Side-chain chemistry at a minibinder interface

The site on this carboxypeptidase regulatory-like domain-containing protein posed a problem of mixed chemistry. Built mostly from loops, it set nonpolar valines, proline and phenylalanine beside charged arginines, lysine and carboxylates, so a partner had to cover greasy surface without stranding charges away from water. All structures and binding effects described here were computed predictions, not measurements.

The target sequence was: MKRAVAVLLTLSAPLLAGTAGAATVGVVRGTVAGDTALDTRIGVWAVSPFGQPLQQLADAPLQDGKFALTLPTAAPAERLQFAVGERTSWPGLVDFAGTSVPLRATELKFFLYRDSNGNGQRDEGEALREVRPSVGKGELFVVWAATPATVSGAGGYQADLQAGWNTLVVEVRRPVRVQPYSGANVDINLGR

The starting binder, 63 residues with two helices joined by a loop, was: SLLEELQQITQTFINQMELMISQGERDDDEEDLDAIIELMEIIIEVFIKSMKEFLEKAKKELQ

Predicted complex (target, then binder):
């Protein structure tokens, strides 16, 4: 069906290529294993280069340990965009080797939080709990790029970014594998 | 500031190491684990280089 749907949209081949990279994955579906409060939500925050949450951009309720989170589509505010360089600590990116062009980007991170009144906002005073959704061995990585660019690092790391939102899965192996997220169910394991 | 730069260097190191540990916890393939250890060695080398450069900058600014 996805190939058939993509074929039905082939009237715009350039759009299909960009759409297949960006639009085929607008929702992250997953399962959280571990204890959570009934009013728990999962959200994505734009983060600083240090991983500190700056702004919530999307969220979804957690129901029976499951969620479906619609990713943002709008470009992030300029204050949330940071130059990609040697201090950048994206999943799997080690020993930054450069970008094909100067690149500004916004990384999202995933957090669990409490929302006792159901308004989508975290309860005052409740901590954000960072989680790292996985697809098999790989880690989910969501990043907005101001321009198309290739980002390189040690171990054969190469991220081929489209302008706009990119949802990728990063697997550390020889070489490091950076691939588009296929829409597969993600797993979040909170431990015991 | 110098403190901000130190925080950046340190936080990058911690983030990269945490990722490698997390990857290794999910992966039991021997070749993947070798790749993870190899990248961790590089993370350490980059950290040491960054700290040496930081020290040179700190010496100039604190004098």
């Amino acid at each position: 069906m996805k190939r058939a749907v993509a074929v039905l949209l082939t009237l715009s081949a350039p759009l299909l290529a960009g759409t297949a990279g960006a639009a085929t994955v607008g929702v992250v579906r997953g399962t959280v294993a571990g204890d959570t409060a009934l009013d728990t939500r999962i959200g994505v925050w734009a983060v600083s280069p240090f991983g500190q949450p700056l702004q919530q951009l999307a969220d979804a309720p957690l129901q029976d340990g499951k969620f479906a989170l619609t990713l943002p589509t709008a470009a992030p505010a300029e204050r949330l965009q940071f130059a990609v360089g040697e201090r950048t600590s994206w999943p799997g990116l080690v020993d930054f080797a450069g970008t094909s062009v100067p690149l500004r980007a916004t990384e999202l991170k995933f957090f669990l939080y409490r929302d006792s009144n159901g308004n989508g906002q975290r309860d005052e005073g409740e901590a954000l709990r960072e989680v790292r959704p996985s697809v098999g061995k790989g880690e989910l990585f969501v990043v907005w790029a101001a321009t198309p660019a290739t980002v390189s690092g040690a171990g054969g790391y190469q991220a081929d970014l489209q302008a706009g939102w990119n949802t990728l899965v990063v697997e550390v192996r020889r070489p490091v594998r950076v691939q588009p997220y296929s829409g597969a169910n993600v797993d979040i394991n909170l431990g015991r | 500031s110098l403190l901000e730069e130190l925080q950046q260097i340190t936080q990058t190191f911690i983030n990269q190491m945490e990722l490698m540990i997390s990857q290794g916890e999910r992966d039991d393939d021997e070749e993947d684990l070798d790749a993870i250890i190899e990248l961790m060695e590089i993370i350490i080398e980059v950290f040491i280089k960054s700290m040496k450069e930081f020290l040179e900058k700190a010496k100039k600014e604190l004098q």

Each variant was built on the running best and compared with it. Substitutions always refer to the binder.

We began with p.Asp27Glu/p.Ala35Asp/p.Leu39Gln. Loop residue Asp27 had paired with target Lys137, while on the second helix Ala35 lay against target Arg173 and Arg174, and Leu39 against Ala154. The result was a large predicted loss. Glu27 kept the salt bridge, Asp35 formed one with target Arg174, and Gln39 moved to target Val172. The added ion pair apparently could not offset placing polar groups on nonpolar surface.

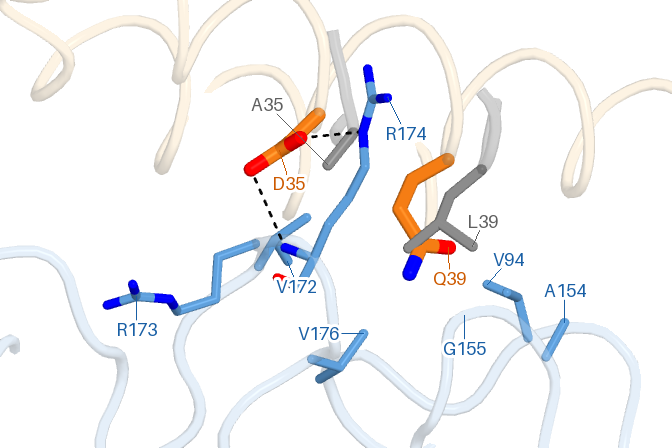
Substitutions p.Leu39Gln/p.Ala35Asp near target Ala154, Val172 and Arg174, with old side chains gray, new ones orange and target residues blue. Here and below, any dashes link polar atoms that lie close in one sampled model; some don't hold up in repeat predictions, and the text doesn't count them.

In p.Asp34Glu, a second-helix aspartate that only grazed target Arg174 grew longer. Predicted affinity stayed level. Glu34 reached that arginine to form a salt bridge, which was probably too exposed to water to matter.

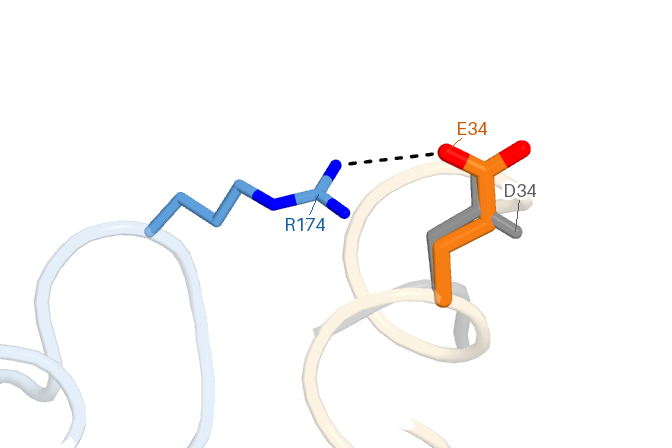
Substitution p.Asp34Glu beside target Arg174.

Next came p.Gln8Glu/p.Ala35Glu/p.Leu39Pro. Gln8, on the first helix, had rested on target Phe50 and Arg87, Ala35 on Arg173 and Arg174, and Leu39 on Ala154. Predicted affinity fell sharply, and the binder could no longer be placed reliably. Proline breaks a helix's backbone hydrogen bonding, making it the likeliest cause, though the glutamates may have contributed.

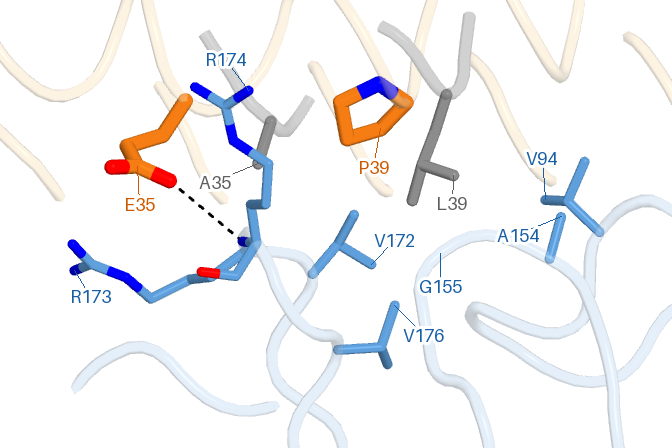
Substitutions p.Leu39Pro/p.Ala35Glu near target Val94, Ala154, Arg173 and Arg174.

In p.Arg26Gln/p.Glu31Met/p.Ser50Asn, the first-helix arginine had leaned on target Ser134, while the two second-helix residues had only brushed target Arg174 and Arg87. This variant was expected to be a weaker binder. Gln26 hydrogen-bonded to the backbone of target Gly136 and Lys137, Met31 skimmed Lys137, and Asn50 found no lasting partner. Binder Asp27 lost its salt bridge to that lysine, a possible cost.

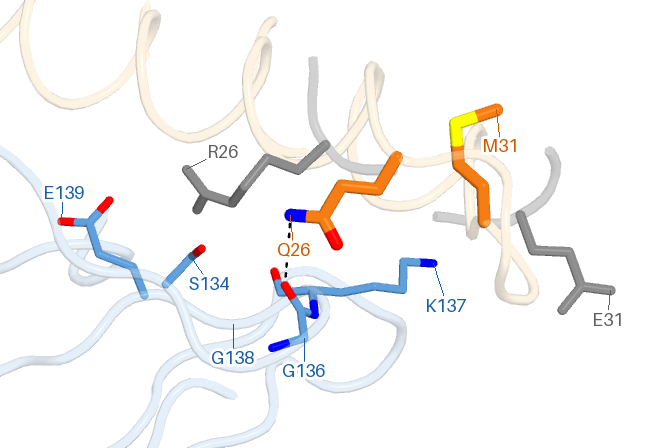
Substitutions p.Arg26Gln/p.Glu31Met near target Ser134, Gly136 and Lys137.

Then p.Leu39Gln appeared alone, replacing the leucine against target Ala154. It brought a predicted loss. Gln39 lay on target Val94, where its amide probably gave up water without finding a hydrogen-bond partner. The loss was smaller than in the earlier triple, suggesting that its companions there had added harm.

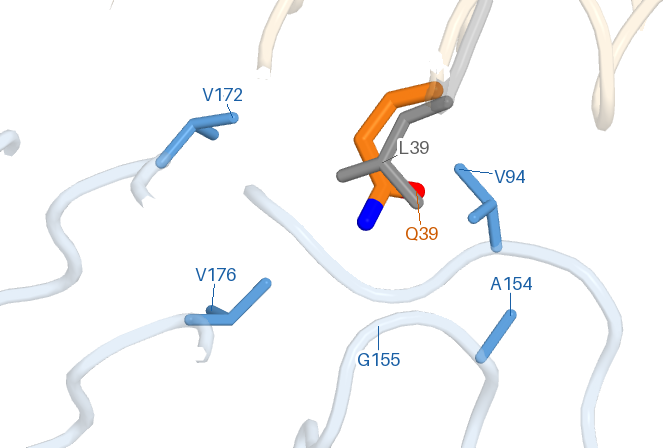
Substitution p.Leu39Gln among target Val94, Ala154 and Val172.

The substitution p.Asp32Glu lengthened a second-helix residue that paired with target Lys137 and lay against Arg173. Predicted affinity fell. Glu32 kept the salt bridge but left Arg173 and approached target Glu171, so the extra methylene likely introduced repulsion between carboxylates.

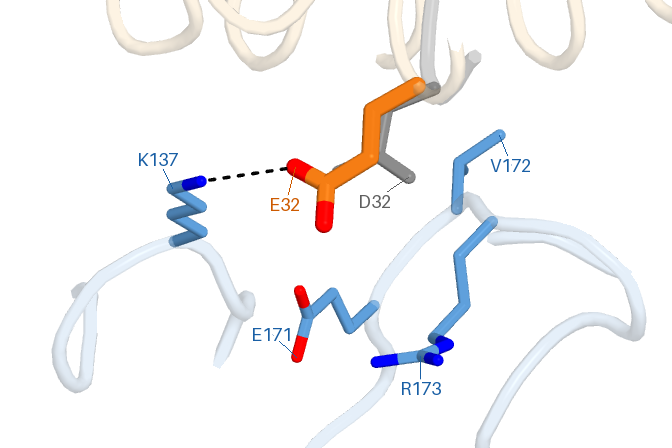
Substitution p.Asp32Glu near target Lys137, Glu171 and Arg173.

With p.Asp34Ser, the residue at the fringe of target Arg174 lost its charge. The prediction was essentially unchanged. Ser34 hydrogen-bonded to the arginine, a partner that water could presumably serve equally well.

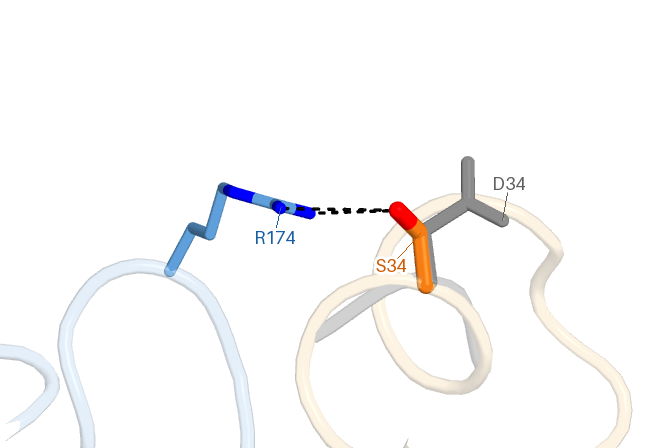
Substitution p.Asp34Ser beside target Arg174.

On the first helix, p.Ile9Glu replaced a hydrocarbon side chain resting on target Arg87. Predicted affinity held steady. Glu9 made a salt bridge with that arginine, apparently an even trade for the packing.

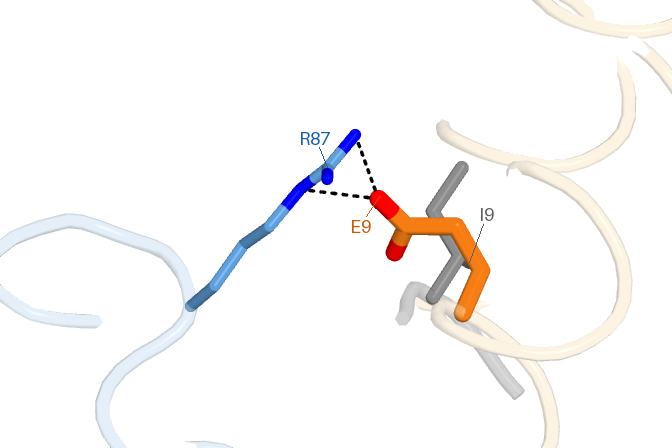
Substitution p.Ile9Glu beside target Arg87.

The variant p.Arg26Tyr/p.Glu38Thr/p.Leu39Ile altered residues that had met target Ser134, Arg174 and Ala154, respectively. It was expected to be a much weaker binder. Tyr26 lay on target Lys137, Thr38 reduced the salt bridge with Arg174 to a hydrogen bond, and Ile39 touched Val172 instead of Ala154. The lost ion pair or a poor fit of the beta-branched residues could have been responsible.

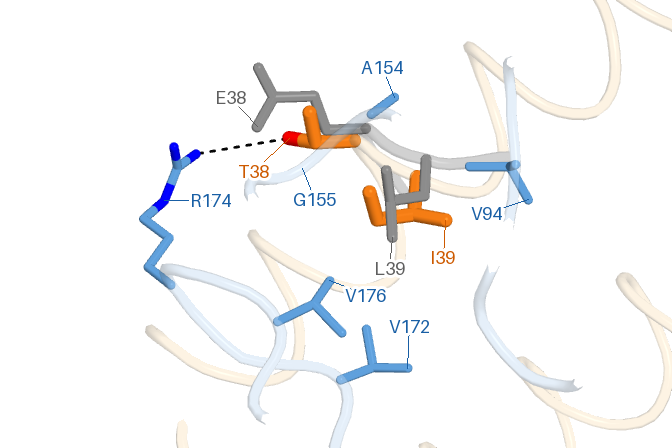
Substitutions p.Leu39Ile/p.Glu38Thr near target Ala154, Val172 and Arg174.

In p.Asp34Leu, the aspartate just within reach of target Arg174 became nonpolar. There was no appreciable predicted change. Leu34 hardly met the arginine either, and binder Leu19 slipped off target Glu139. With acid, alcohol and hydrocarbon all tolerated, position 34 seemed to lie outside the working interface.

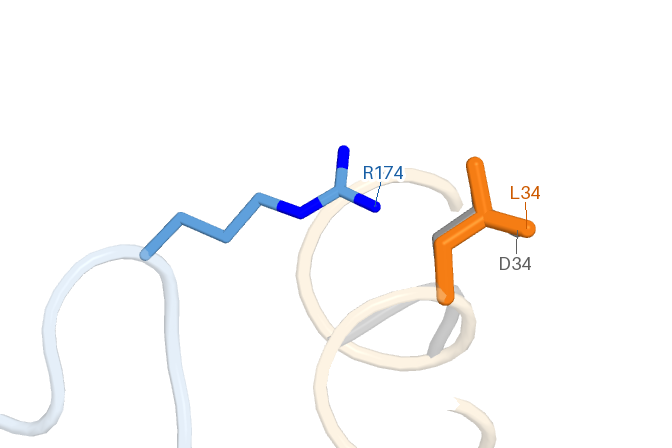
Substitution p.Asp34Leu beside target Arg174.

The substitution p.Arg26Ile exchanged the arginine on target Ser134 for a compact hydrocarbon. Predicted affinity rose, and this variant became the running best. Ile26 fitted against target Ser134, Lys137 and Gly138, while binder Asp29 gained a salt bridge with Lys137 and Met20 reached Gly92. Closer packing on the loop, and removal of a positive charge near the lysine, plausibly both helped.

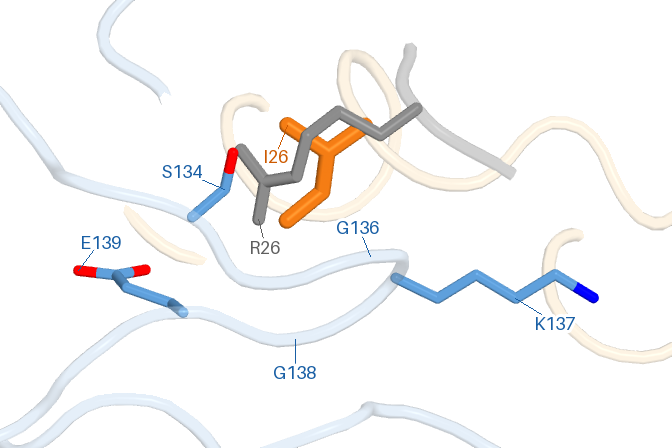
Substitution p.Arg26Ile near target Ser134, Lys137 and Gly138.

On that background, p.Met20Ser shortened a first-helix side chain covering target Gly92 and Val172. A large predicted loss followed. Ser20 made no stable contact, and binder Asp29 lost its salt bridge. The small hydroxyl side chain probably left a gap over the nonpolar patch.

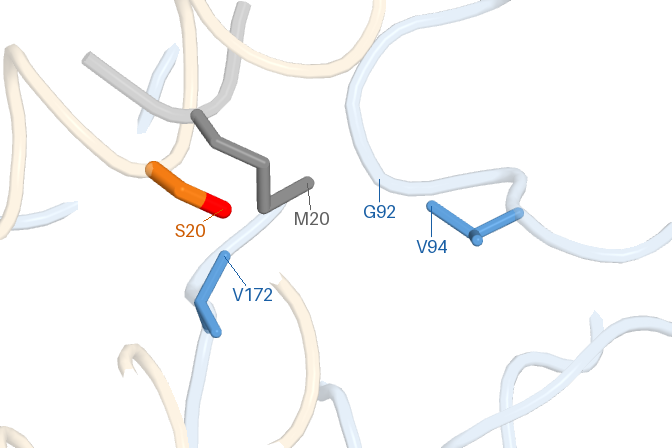
Substitution p.Met20Ser near target Gly92, Val94 and Val172.

Its neighbor changed in p.Leu19Tyr, where the leucine had sat on target Trp90 and Pro91. Predicted affinity was about the same. Tyr19 spread over target Pro91, Gly92, Glu139 and Val172 and hydrogen-bonded to the Val170 backbone. Binder Gln23 lost its own bond to that backbone and Met20 left Gly92, so gains and losses may have cancelled.

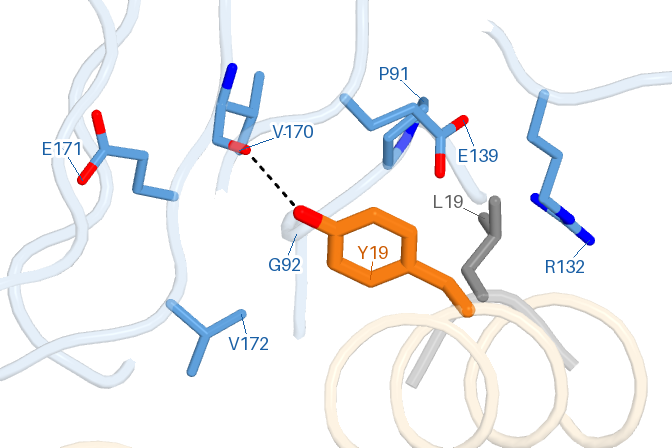
Substitution p.Leu19Tyr near target Pro91, Glu139, Val170 and Val172.

With p.Gln8Trp, a large ring replaced the glutamine on target Phe50. The predicted effect was neutral. Trp8 touched both Phe50 and Arg87 of the target, but binder Gln11 lost Phe50, suggesting that contacts had merely been redistributed.

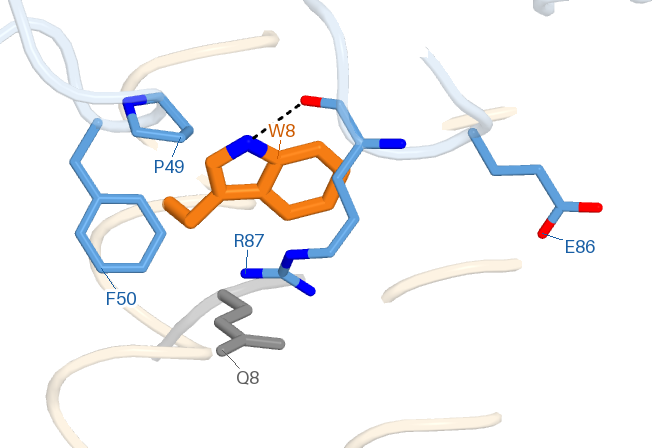
Substitution p.Gln8Trp near target Phe50 and Arg87.

In p.Gln8Arg/p.Gln23Met/p.Ala35Val, Gln8 had touched target Phe50, first-helix Gln23 had hydrogen-bonded to the backbone of target Val170 and Val172, and Ala35 had touched Arg173. Predicted affinity dropped. Met23 traded those bonds for packing on target Pro91, Gly92 and both valines, Val35 spanned Val172 to Arg174, and Arg8 came close to Arg87. Either like-charge repulsion or the missing hydrogen bonds might have outweighed the packing.

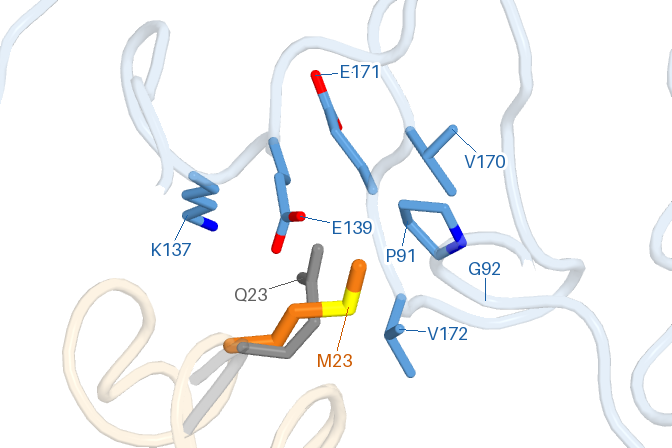
Substitution p.Gln23Met near target Pro91, Gly92, Val170 and Val172.

The variant p.Ile26Ala/p.Asp29Gly/p.Val46Phe changed the isoleucine on target Ser134, Lys137 and Gly138, the loop aspartate paired with Lys137, and a second-helix valine on Asp95. Predicted affinity fell steeply. Ala26 retained only Lys137, Gly29 had no steady partner, and Phe46 left Asp95 and scarcely reached target Glu86. Each substitution gave up contact, so the cost was plausibly shared.

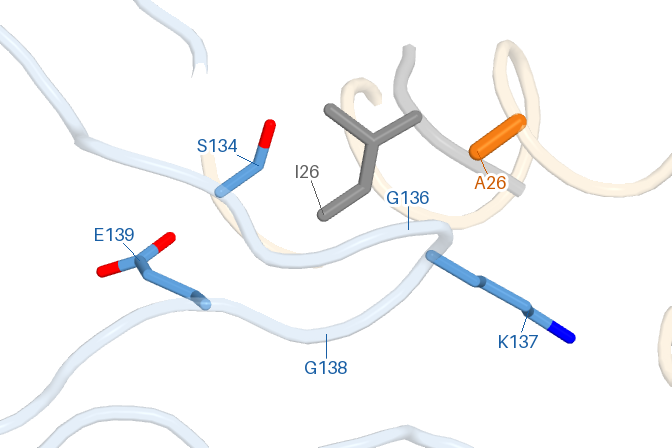
Substitution p.Ile26Ala near target Ser134, Lys137 and Gly138.

In p.Glu25Asp/p.Glu31Leu/p.Leu39Phe, first-helix Glu25 had paired with target Arg192, Glu31 had grazed Arg174, and Leu39 had rested on Val94 and Ala154. This variant was expected to be a far weaker binder. Asp25 lost the salt bridge, Leu31 brushed target Lys137, and Phe39 met Val94, Gly155, Val172 and Val176. The whole binder shifted, perhaps because the ring was too bulky for the leucine's space.

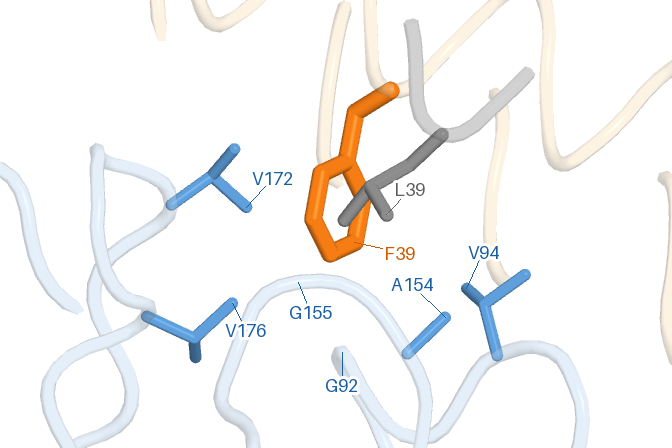
Substitution p.Leu39Phe among target Val94, Gly155, Val172 and Val176.

The variant p.Gln23Phe/p.Ala35Val/p.Ile42Arg replaced the glutamine bonded to the backbone of target Val170 and Val172, the alanine on Arg173, and a second-helix isoleucine on Val94, Asp95 and Ala154. It gave a predicted gain and became the running best. Phe23 covered target Pro91, Glu139, Val170 and Val172, and Val35 again spanned Val172 to Arg174. Arg42 kept the isoleucine's contacts and added a salt bridge with target Asp95. Broader packing and a matched charge probably helped, but no substitution was isolated, and Val35 had also appeared in a predicted loss.

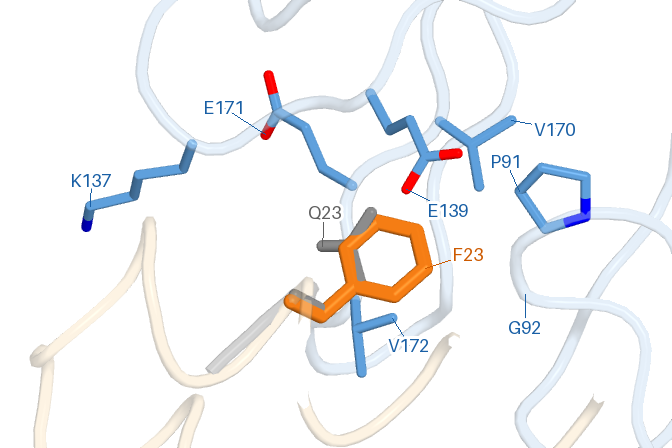
Substitution p.Gln23Phe near target Pro91, Glu139, Val170 and Val172.

That variant was the overall best, carrying p.Gln23Phe/p.Arg26Ile/p.Ala35Val/p.Ile42Arg. It had a confidently modelled interface and was expected to be a much stronger binder than the starting design.

Its sequence was: SLLEELQQITQTFINQMELMISFGEIDDDEEDLDVIIELMERIIEVFIKSMKEFLEKAKKELQ

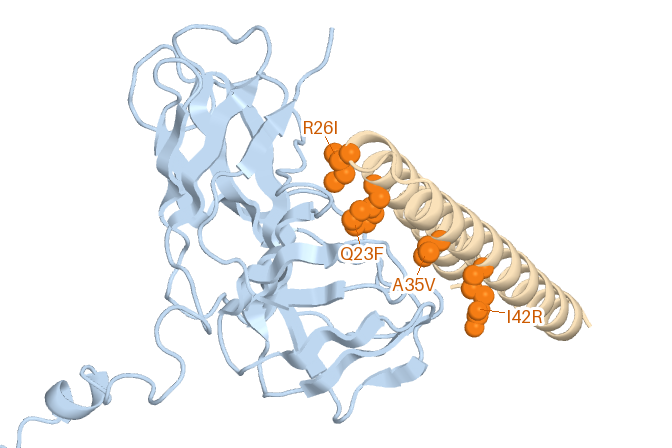
The whole final complex, with the target pale blue, the binder pale orange and the side chains that differ from the start as orange spheres.

The predictions favored a nonpolar center with well-placed charges around it. The clearest support was for binder Met20 over target Gly92 and Val172, Leu39 against target Val94 and Ala154, and Ile26 on the target loop from Ser134 to Gly138. Phe23 over target Pro91 and Val170, Val35 beside target Val172, and Arg42 paired with target Asp95 were favored as a set. Around target Lys137, the best design kept aspartates at binder positions 27, 29 and 32, and it retained Glu38 against target Arg174.

The predictions disfavored a small polar residue at binder position 20, a polar one at 39, and a longer acid at 32 that reached toward target Glu171. Proline, isoleucine and phenylalanine at 39, and arginine at 8, appeared only in combinations with predicted losses and so warranted caution. Binder positions 9 and 34 tolerated change, and larger rings at 8 and 19 brought no predicted benefit. What this target appeared to want was close-fitting hydrocarbon on its nonpolar patch, more than extra salt bridges at its rim.